Minibinder mutations at the interface with immunity protein Imm1

The target is the bacterial immunity protein Imm1, possibly a single domain of the full protein. Its site is a face of β-strands bordered by loops, with aromatic and acidic side chains side by side. The binder is a helical minibinder of 86 residues. Every structure and every effect on binding described here is computed, and none is measured.

Target sequence: MELQIIPKQDHIPEFDNQAIQVQYMELGCKNYSGDKITEDLISKFLKQIPSGLDAILYLDPDGEDNWMEVLCDGEWLALGFSGDFGENNYYSYNPAFAGKPDMTKLKSGGQSPVEKMLAIQDMEAGVKAVEYFIRTGEFYPGIDWAKQL

Starting binder sequence: GILEIIEALENGEVSPENLKSVAKKFKEEVKDIKFSKEEGEEVKKKAKRAYIKVMRIAKYSKDYDKEAKELFKKAYKEIKEAAKKL

In the starting model, the binder's third helix lies across the strands, where its Arg56, Lys59 and Tyr60 meet a surface that includes target Trp67, Glu69 and Tyr91. The fourth helix faces the loops bearing target Glu64 and Phe85. All mutations are in the binder. Each variant is compared with the parent sequence, meaning the best design up to that point, and its mutations are kept only if it improves on that parent.

The p.Lys53Arg variant is likely on par with the parent sequence as a binder. Lys53, in the third helix, only grazes target Gly109, whereas arginine donates a hydrogen bond to that residue's backbone. The bond may be too exposed to water to add much.

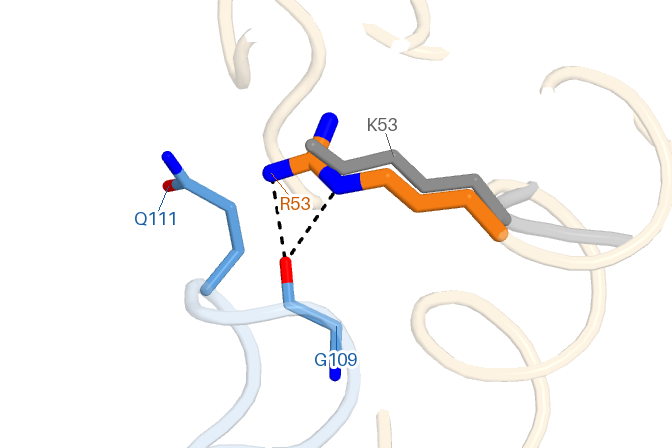
The p.Lys53Arg site beside target Gly109 and Gln111, with the old side chain in gray, the new one in orange and target residues in blue. Here and below, any dashes link polar atoms that lie close in one sampled model; the text goes by what most predictions agree on, which may be fewer bonds.

When p.Arg56His is introduced, predicted binding is greatly weakened. Binder Arg56 lies against target Ile56, Trp67 and Gly109 and forms salt bridges with target Asp54 and Glu69. Histidine keeps much of the packing and hydrogen-bonds to Glu69, but the salt bridges go, as does the backbone bond to target Ser108. A rigid, mostly neutral ring seems a poor substitute for a flexible, charged chain here.

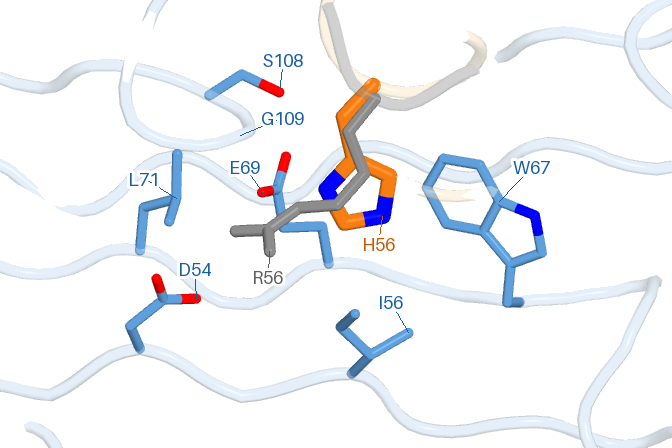
Binder p.Arg56His with target Asp54, Ile56, Trp67, Glu69 and Ser108.

In the models, p.Tyr51Leu appears to be neutral. Either side chain rests on target Phe85 from the third helix, suggesting that this contact needs hydrophobic surface more than an aromatic ring. Nearby, binder Ile52 and Met55 pick up target Trp67, while binder Lys59 trades its bonds to the backbone of target Phe81 and Tyr90 for a salt bridge with target Glu69.

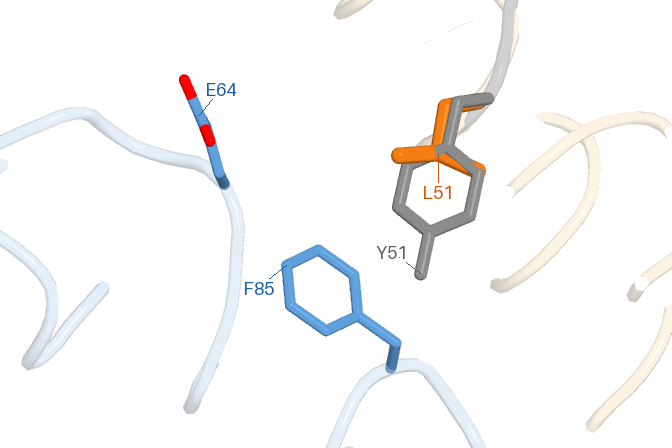
Binder p.Tyr51Leu with target Glu64 and Phe85.

With p.Tyr76His, binding is expected to stay level with the parent sequence. Tyr76, in the fourth helix, both touches and hydrogen-bonds to target Glu64, and histidine retains only the touch. Either the bond is worth little, or new packing by binder Ile52 and Met55 on target Trp67 offsets its loss.

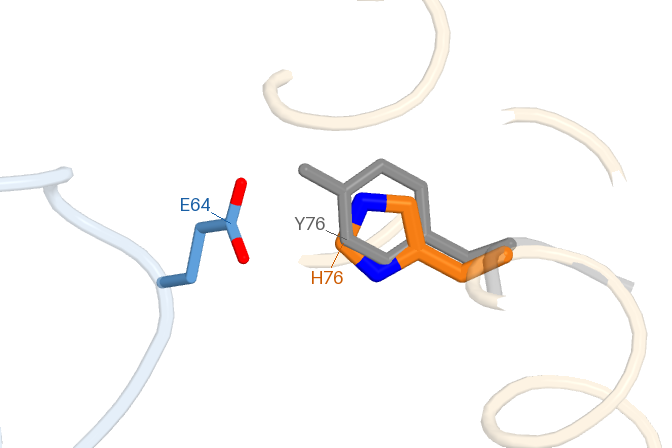
Binder p.Tyr76His with target Glu64.

Predicted binding under p.Lys59Ala + p.Tyr60Ser + p.Tyr76His is severely impaired. The complex cannot be modelled with confidence, so the new contacts are unknown. In the parent, Lys59 lies across target Trp67, Gly80, Phe81 and Tyr91, and Tyr60 nestles among target Tyr91, Ser108, Val114 and Leu118. Since p.Tyr76His is tolerated alone, shortening these neighboring side chains is the likelier cause, though the variant cannot separate the two.

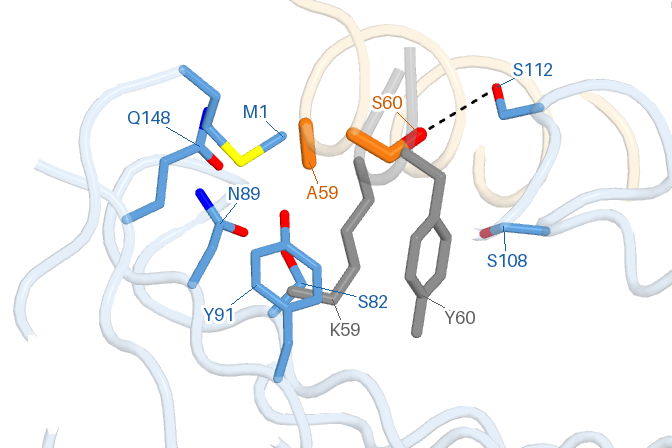
The p.Lys59Ala and p.Tyr60Ser sites with target Asn89, Tyr91, Ser108 and Ser112.

The p.Lys59Gly variant probably binds about as well as the parent sequence. Glycine gives up all the lysine's side-chain contacts, yet its backbone still hydrogen-bonds to target Tyr91, and binder Tyr64 gains a contact with target Gln148. The lysine side chain thus seems dispensable, which shifts suspicion in the preceding variant toward the loss of Tyr60.

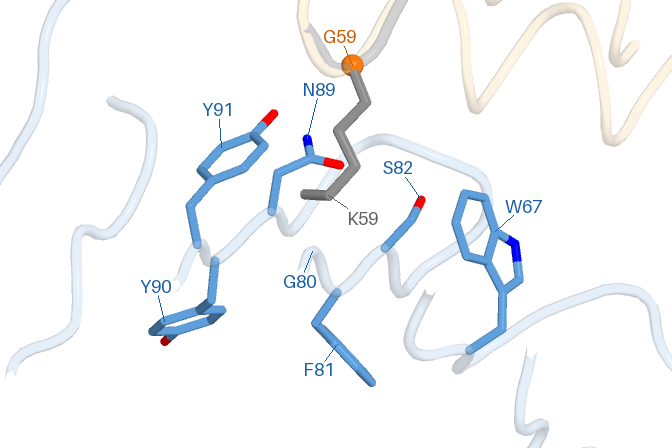
Binder p.Lys59Gly with target Trp67, Gly80, Phe81 and Tyr91.

Introducing p.Arg56Tyr sharply weakens predicted binding. No reliable model of the complex emerges. Tyrosine cannot reproduce the arginine's salt bridges to target Asp54 and Glu69, and, as with histidine, a ring may be awkward to fit beside target Trp67.

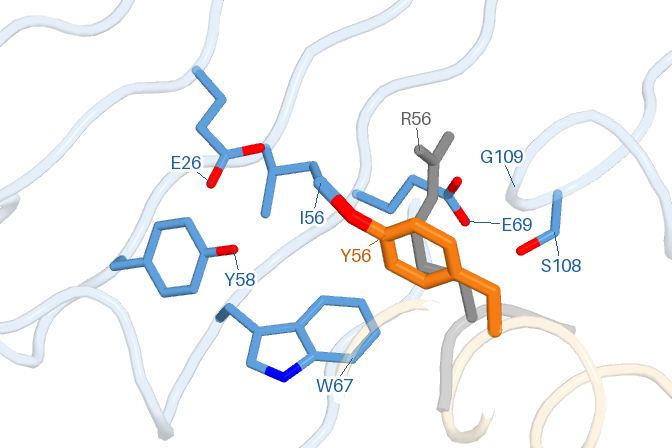
Binder p.Arg56Tyr with target Ile56, Trp67, Glu69 and Ser108.

By the calculation, p.Lys44Tyr appears to boost binding. Lys44, in the third helix, has no persistent contact with the target, and tyrosine merely brushes target Glu64. Other changes are indirect: binder Lys48 moves its hydrogen bond from the backbone of target Gly63 to that of Asp62, binder Ile52 reaches target Trp67, and binder Lys77 reaches target Phe85. A small shift in how the helices sit may be responsible, since the tyrosine's own contact explains little. This variant becomes the parent sequence.

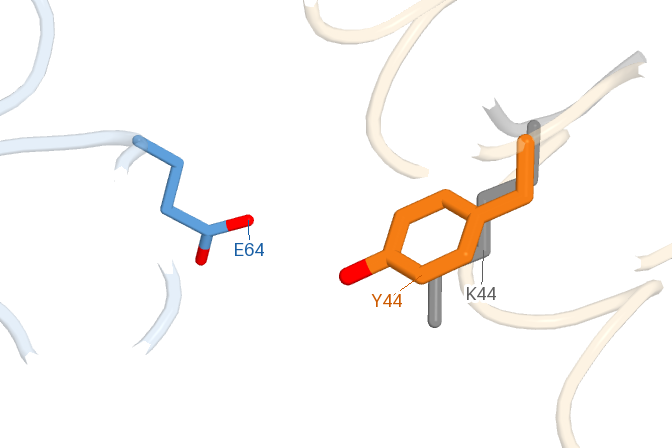
Binder p.Lys44Tyr with target Glu64.

For p.Pro16Ile, binding is expected to match that of the new parent. Pro16 is in a binder loop and makes no lasting contact with the target. Isoleucine just reaches target Gln111, and binder Lys53 settles against target Gly109, but these peripheral contacts apparently count for little.

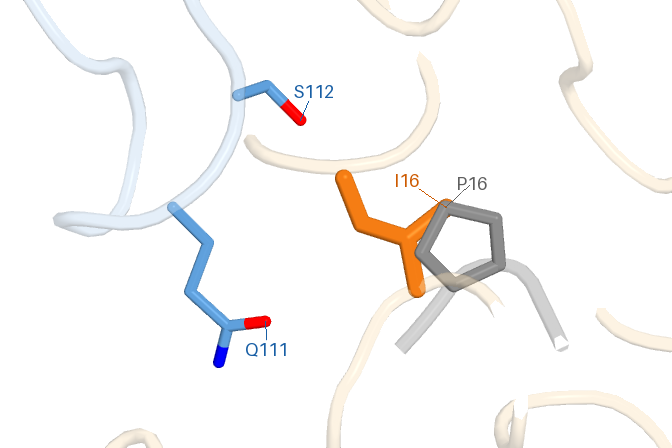
Binder p.Pro16Ile with target Gln111 and Ser112.

Modelled binding under p.Lys25Glu + p.Arg56Thr + p.Lys59Met is improved. Position 25, in the second helix, stays clear of the target. Thr56 gives up the arginine's salt bridges but still packs against target Trp67 and Glu69 and keeps the backbone bond to target Ser108. Met59 loses the salt bridge that the lysine makes to Glu69 in this parent, keeps its packing on target Trp67, Gly80 and Tyr91, and adds target Phe81.

Methionine plausibly suits this aromatic surface because it covers it without burying a charge. The result also suggests that position 56 can do without a positive charge, at least when its residue is compact and accompanied by Met59. No mutation can be credited individually, and all three pass into the parent sequence.

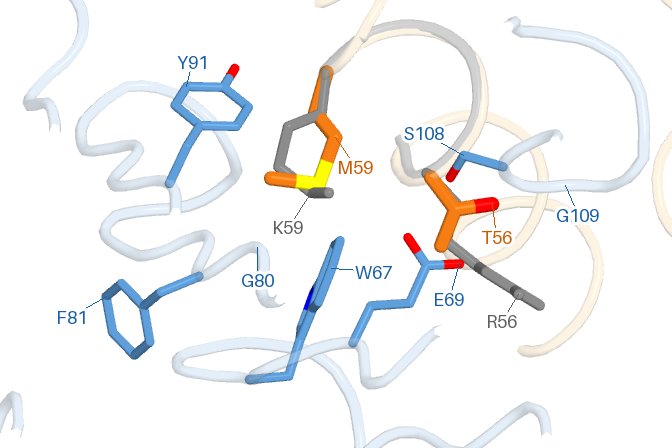
The p.Lys59Met and p.Arg56Thr sites with target Trp67, Glu69, Phe81 and Tyr91.

The p.Ile52Arg variant is likely a much poorer binder than the parent sequence. Ile52, in the third helix, packs against target Tyr58 and Glu64. Arginine abandons both to contact target Ile56 and form a salt bridge with target Glu26. The ion pair apparently cannot repay the loss of close nonpolar packing.

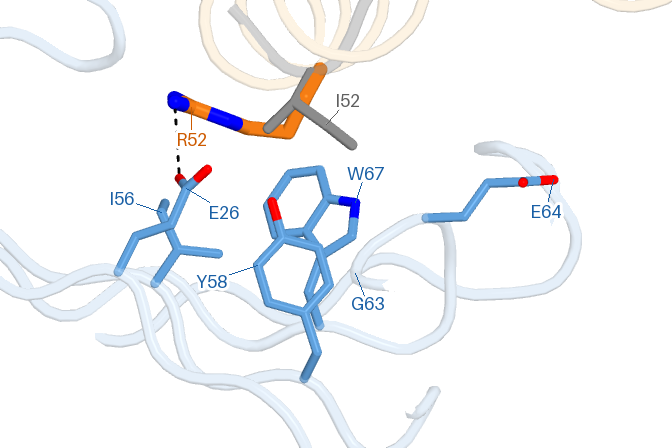
Binder p.Ile52Arg with target Glu26, Ile56, Tyr58 and Glu64.

When p.Lys48Ser + p.Tyr51Trp + p.Lys53Arg is introduced, computed binding falls steeply. Ser48 loses the lysine's hydrogen bond to the backbone of target Asp62 and only skims target Glu64. Trp51 stays on target Phe85, and Arg53 on target Gly109. Because p.Lys53Arg was neutral in an earlier parent, the shortened residue 48 or the bulkier residue 51 is the more probable culprit.

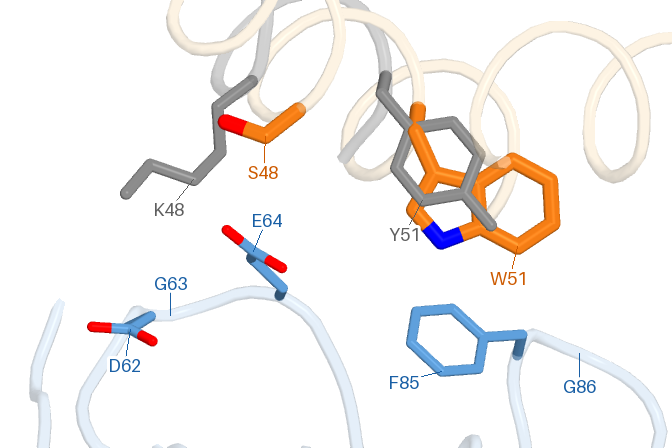
The p.Tyr51Trp and p.Lys48Ser sites with target Asp62, Glu64 and Phe85.

In the predictions, p.Lys48Glu + p.Lys53Arg + p.Lys80Tyr appears to compromise binding badly. Glu48 loses the bond to target Asp62 and brings a negative charge near both Asp62 and Glu64. Tyr80, in the fourth helix, cannot keep the lysine's salt bridge to Glu64. Arg53 bonds to the backbone of target Gly109, while binder Lys69 lets go of target Gly86. Removing positive charge beside an acidic loop is a reasonable explanation, although the contributions are not separable.

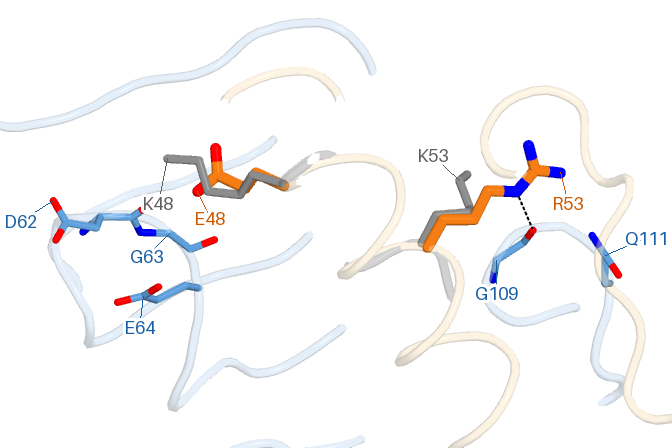
The p.Lys48Glu and p.Lys53Arg sites with target Asp62, Glu64 and Gly109.

With p.Ser15Tyr + p.Thr56Ile + p.Met59Gln, binding is expected to decrease. In the binder loop, Tyr15 loses the serine's faint contact with target Gln111. Isoleucine at 56 keeps target Trp67 and the bond to target Ser108, but exchanges target Glu69 for target Ile56. Gln59 hydrogen-bonds to the backbone of target Phe81 while losing the methionine's packing on that residue and on Trp67. Any of these changes could contribute.

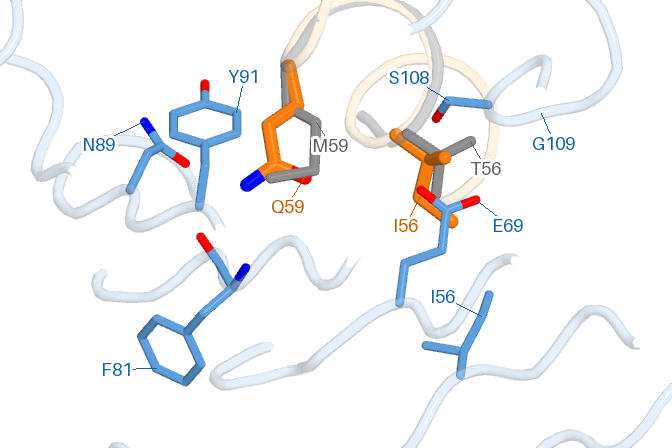
The p.Met59Gln and p.Thr56Ile sites with target Ile56, Glu69, Phe81 and Tyr91.

Predicted binding under p.Met55Glu + p.Ile57Leu + p.Lys69Tyr is strongly impaired. Glu55 gains a hydrogen bond to target Ser82 but puts a carboxylate against target Trp67, where methionine offers nonpolar surface. Leu57 loses the isoleucine's packing on target Gly109 and Gln111 and its backbone bond to target Ser112. Tyr69, in the fourth helix, bonds to the backbone of target Phe85 instead of Gly86. A poorly solvated charge and a looser fit may both matter.

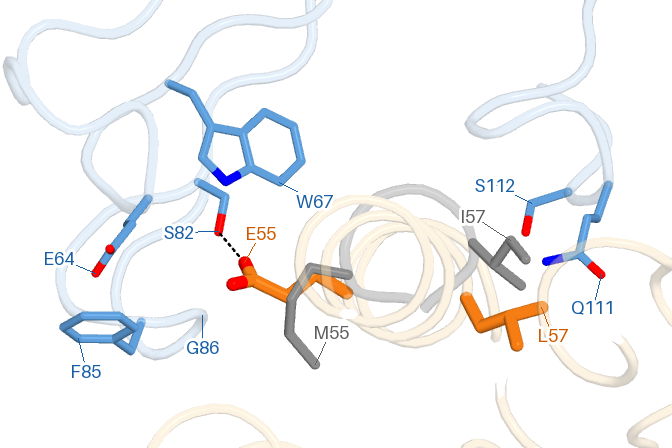
The p.Met55Glu and p.Ile57Leu sites with target Trp67, Ser82, Gln111 and Ser112.

The p.Lys48Tyr variant is likely a poorer binder than the parent sequence. Tyrosine replaces the bond to target Asp62 with bonds to target Tyr58 and the backbone of target Gly63. Meanwhile binder Ile52 loses target Tyr58 and Glu64, and binder Tyr51 loses target Phe85. The ring seems to displace useful packing, and like serine and glutamate it lacks a positive charge for this acidic loop.

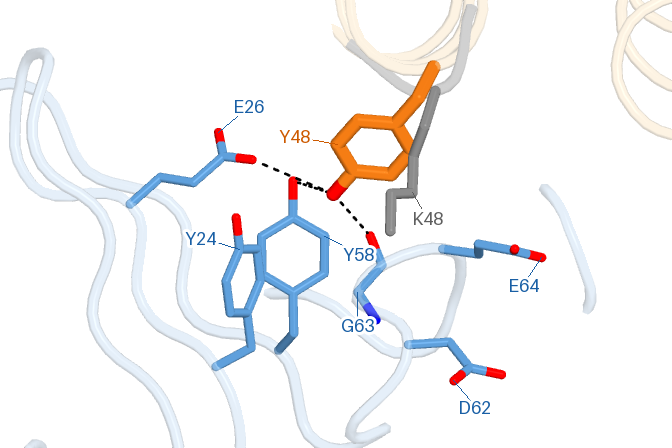
Binder p.Lys48Tyr with target Tyr58, Asp62, Gly63 and Glu64.

When p.Met59Gln is introduced alone, predicted binding is weakened. Glutamine retains most of the packing, except on target Phe81, and adds hydrogen bonds to the Phe81 backbone and target Asn89. Those bonds may not repay the cost of stripping water from an amide on this aromatic surface. This mutation could account for the decline in the earlier combination containing it, leaving the effects of p.Ser15Tyr and p.Thr56Ile uncertain.

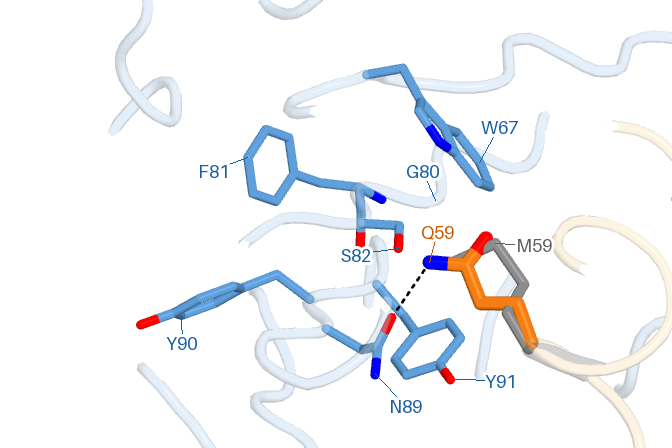
Binder p.Met59Gln with target Trp67, Phe81, Asn89 and Tyr91.

Computationally, p.Ser15Pro appears to be neutral. Serine and proline both lie at the fringe of target Gln111, so this loop position seems to contribute little. Binder Met59 also spreads onto target Ser82 and Asn89, without evident benefit.

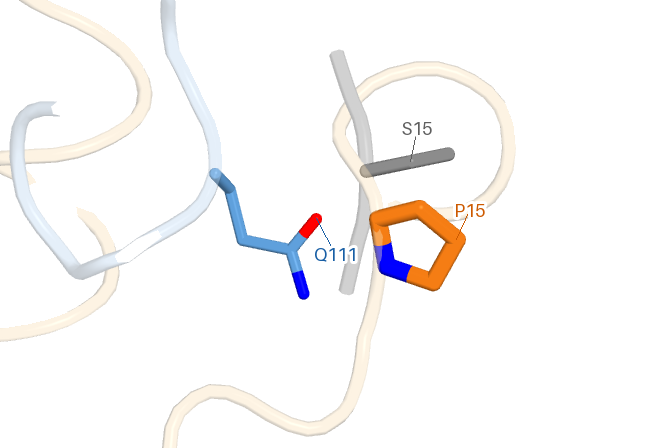
Binder p.Ser15Pro with target Gln111.

With p.Tyr60Arg, binding is expected to drop relative to the parent sequence. Arginine still lies against target Tyr91, Ser108 and Val114, but loses target Leu118 and finds no salt bridge. A broad aromatic ring probably fills this largely hydrophobic recess better than a slender charged chain or, judging by the earlier combination, a small serine.

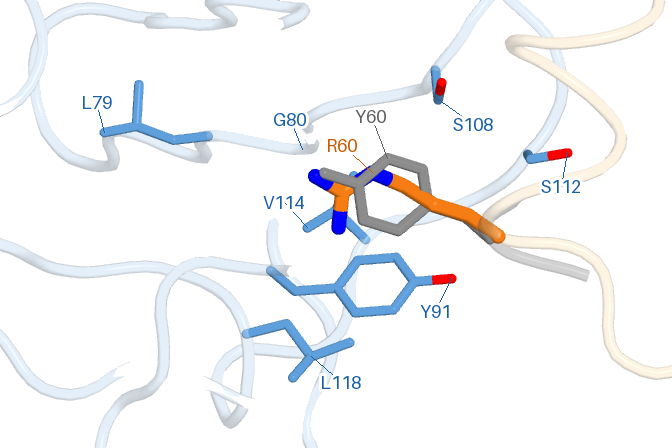
Binder p.Tyr60Arg with target Tyr91, Ser108, Val114 and Leu118.

The best design overall carries p.Lys25Glu + p.Lys44Tyr + p.Arg56Thr + p.Lys59Met. It is predicted to bind better than the starting design, and its interface is modelled with confidence.

Final binder sequence: GILEIIEALENGEVSPENLKSVAKEFKEEVKDIKFSKEEGEEVYKKAKRAYIKVMTIAMYSKDYDKEAKELFKKAYKEIKEAAKKL

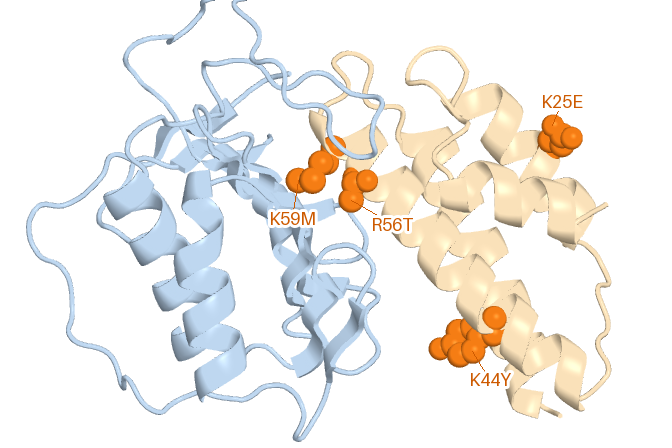
The whole final complex, with the target in pale blue, the binder in pale orange and side chains that differ from the start as orange spheres.

The predictions favor a largely nonpolar third helix against the target's strands. Binder Ile52 on target Tyr58 and binder Tyr60 among target Tyr91, Val114 and Leu118 have the clearest support. Position 59 does best as methionine and tolerates lysine or glycine in the starting design, with its backbone bond to Tyr91 persisting. Position 56 accepts arginine, or threonine alongside Met59. Binder Met55 and Ile57 look worth retaining, though they are only tested in combination, and position 51 takes tyrosine or leucine against target Phe85.

At the target's acidic Asp62–Glu64 loop, the predictions favor binder Lys48 and, less certainly, Lys80, with Tyr44 nearby helping for reasons that remain unclear. They disfavor histidine or tyrosine at binder position 56, arginine at 52 or 60, glutamine at 59 and tyrosine at 48. On this surface, an added hydrogen bond or salt bridge is not expected to make up for lost hydrophobic packing.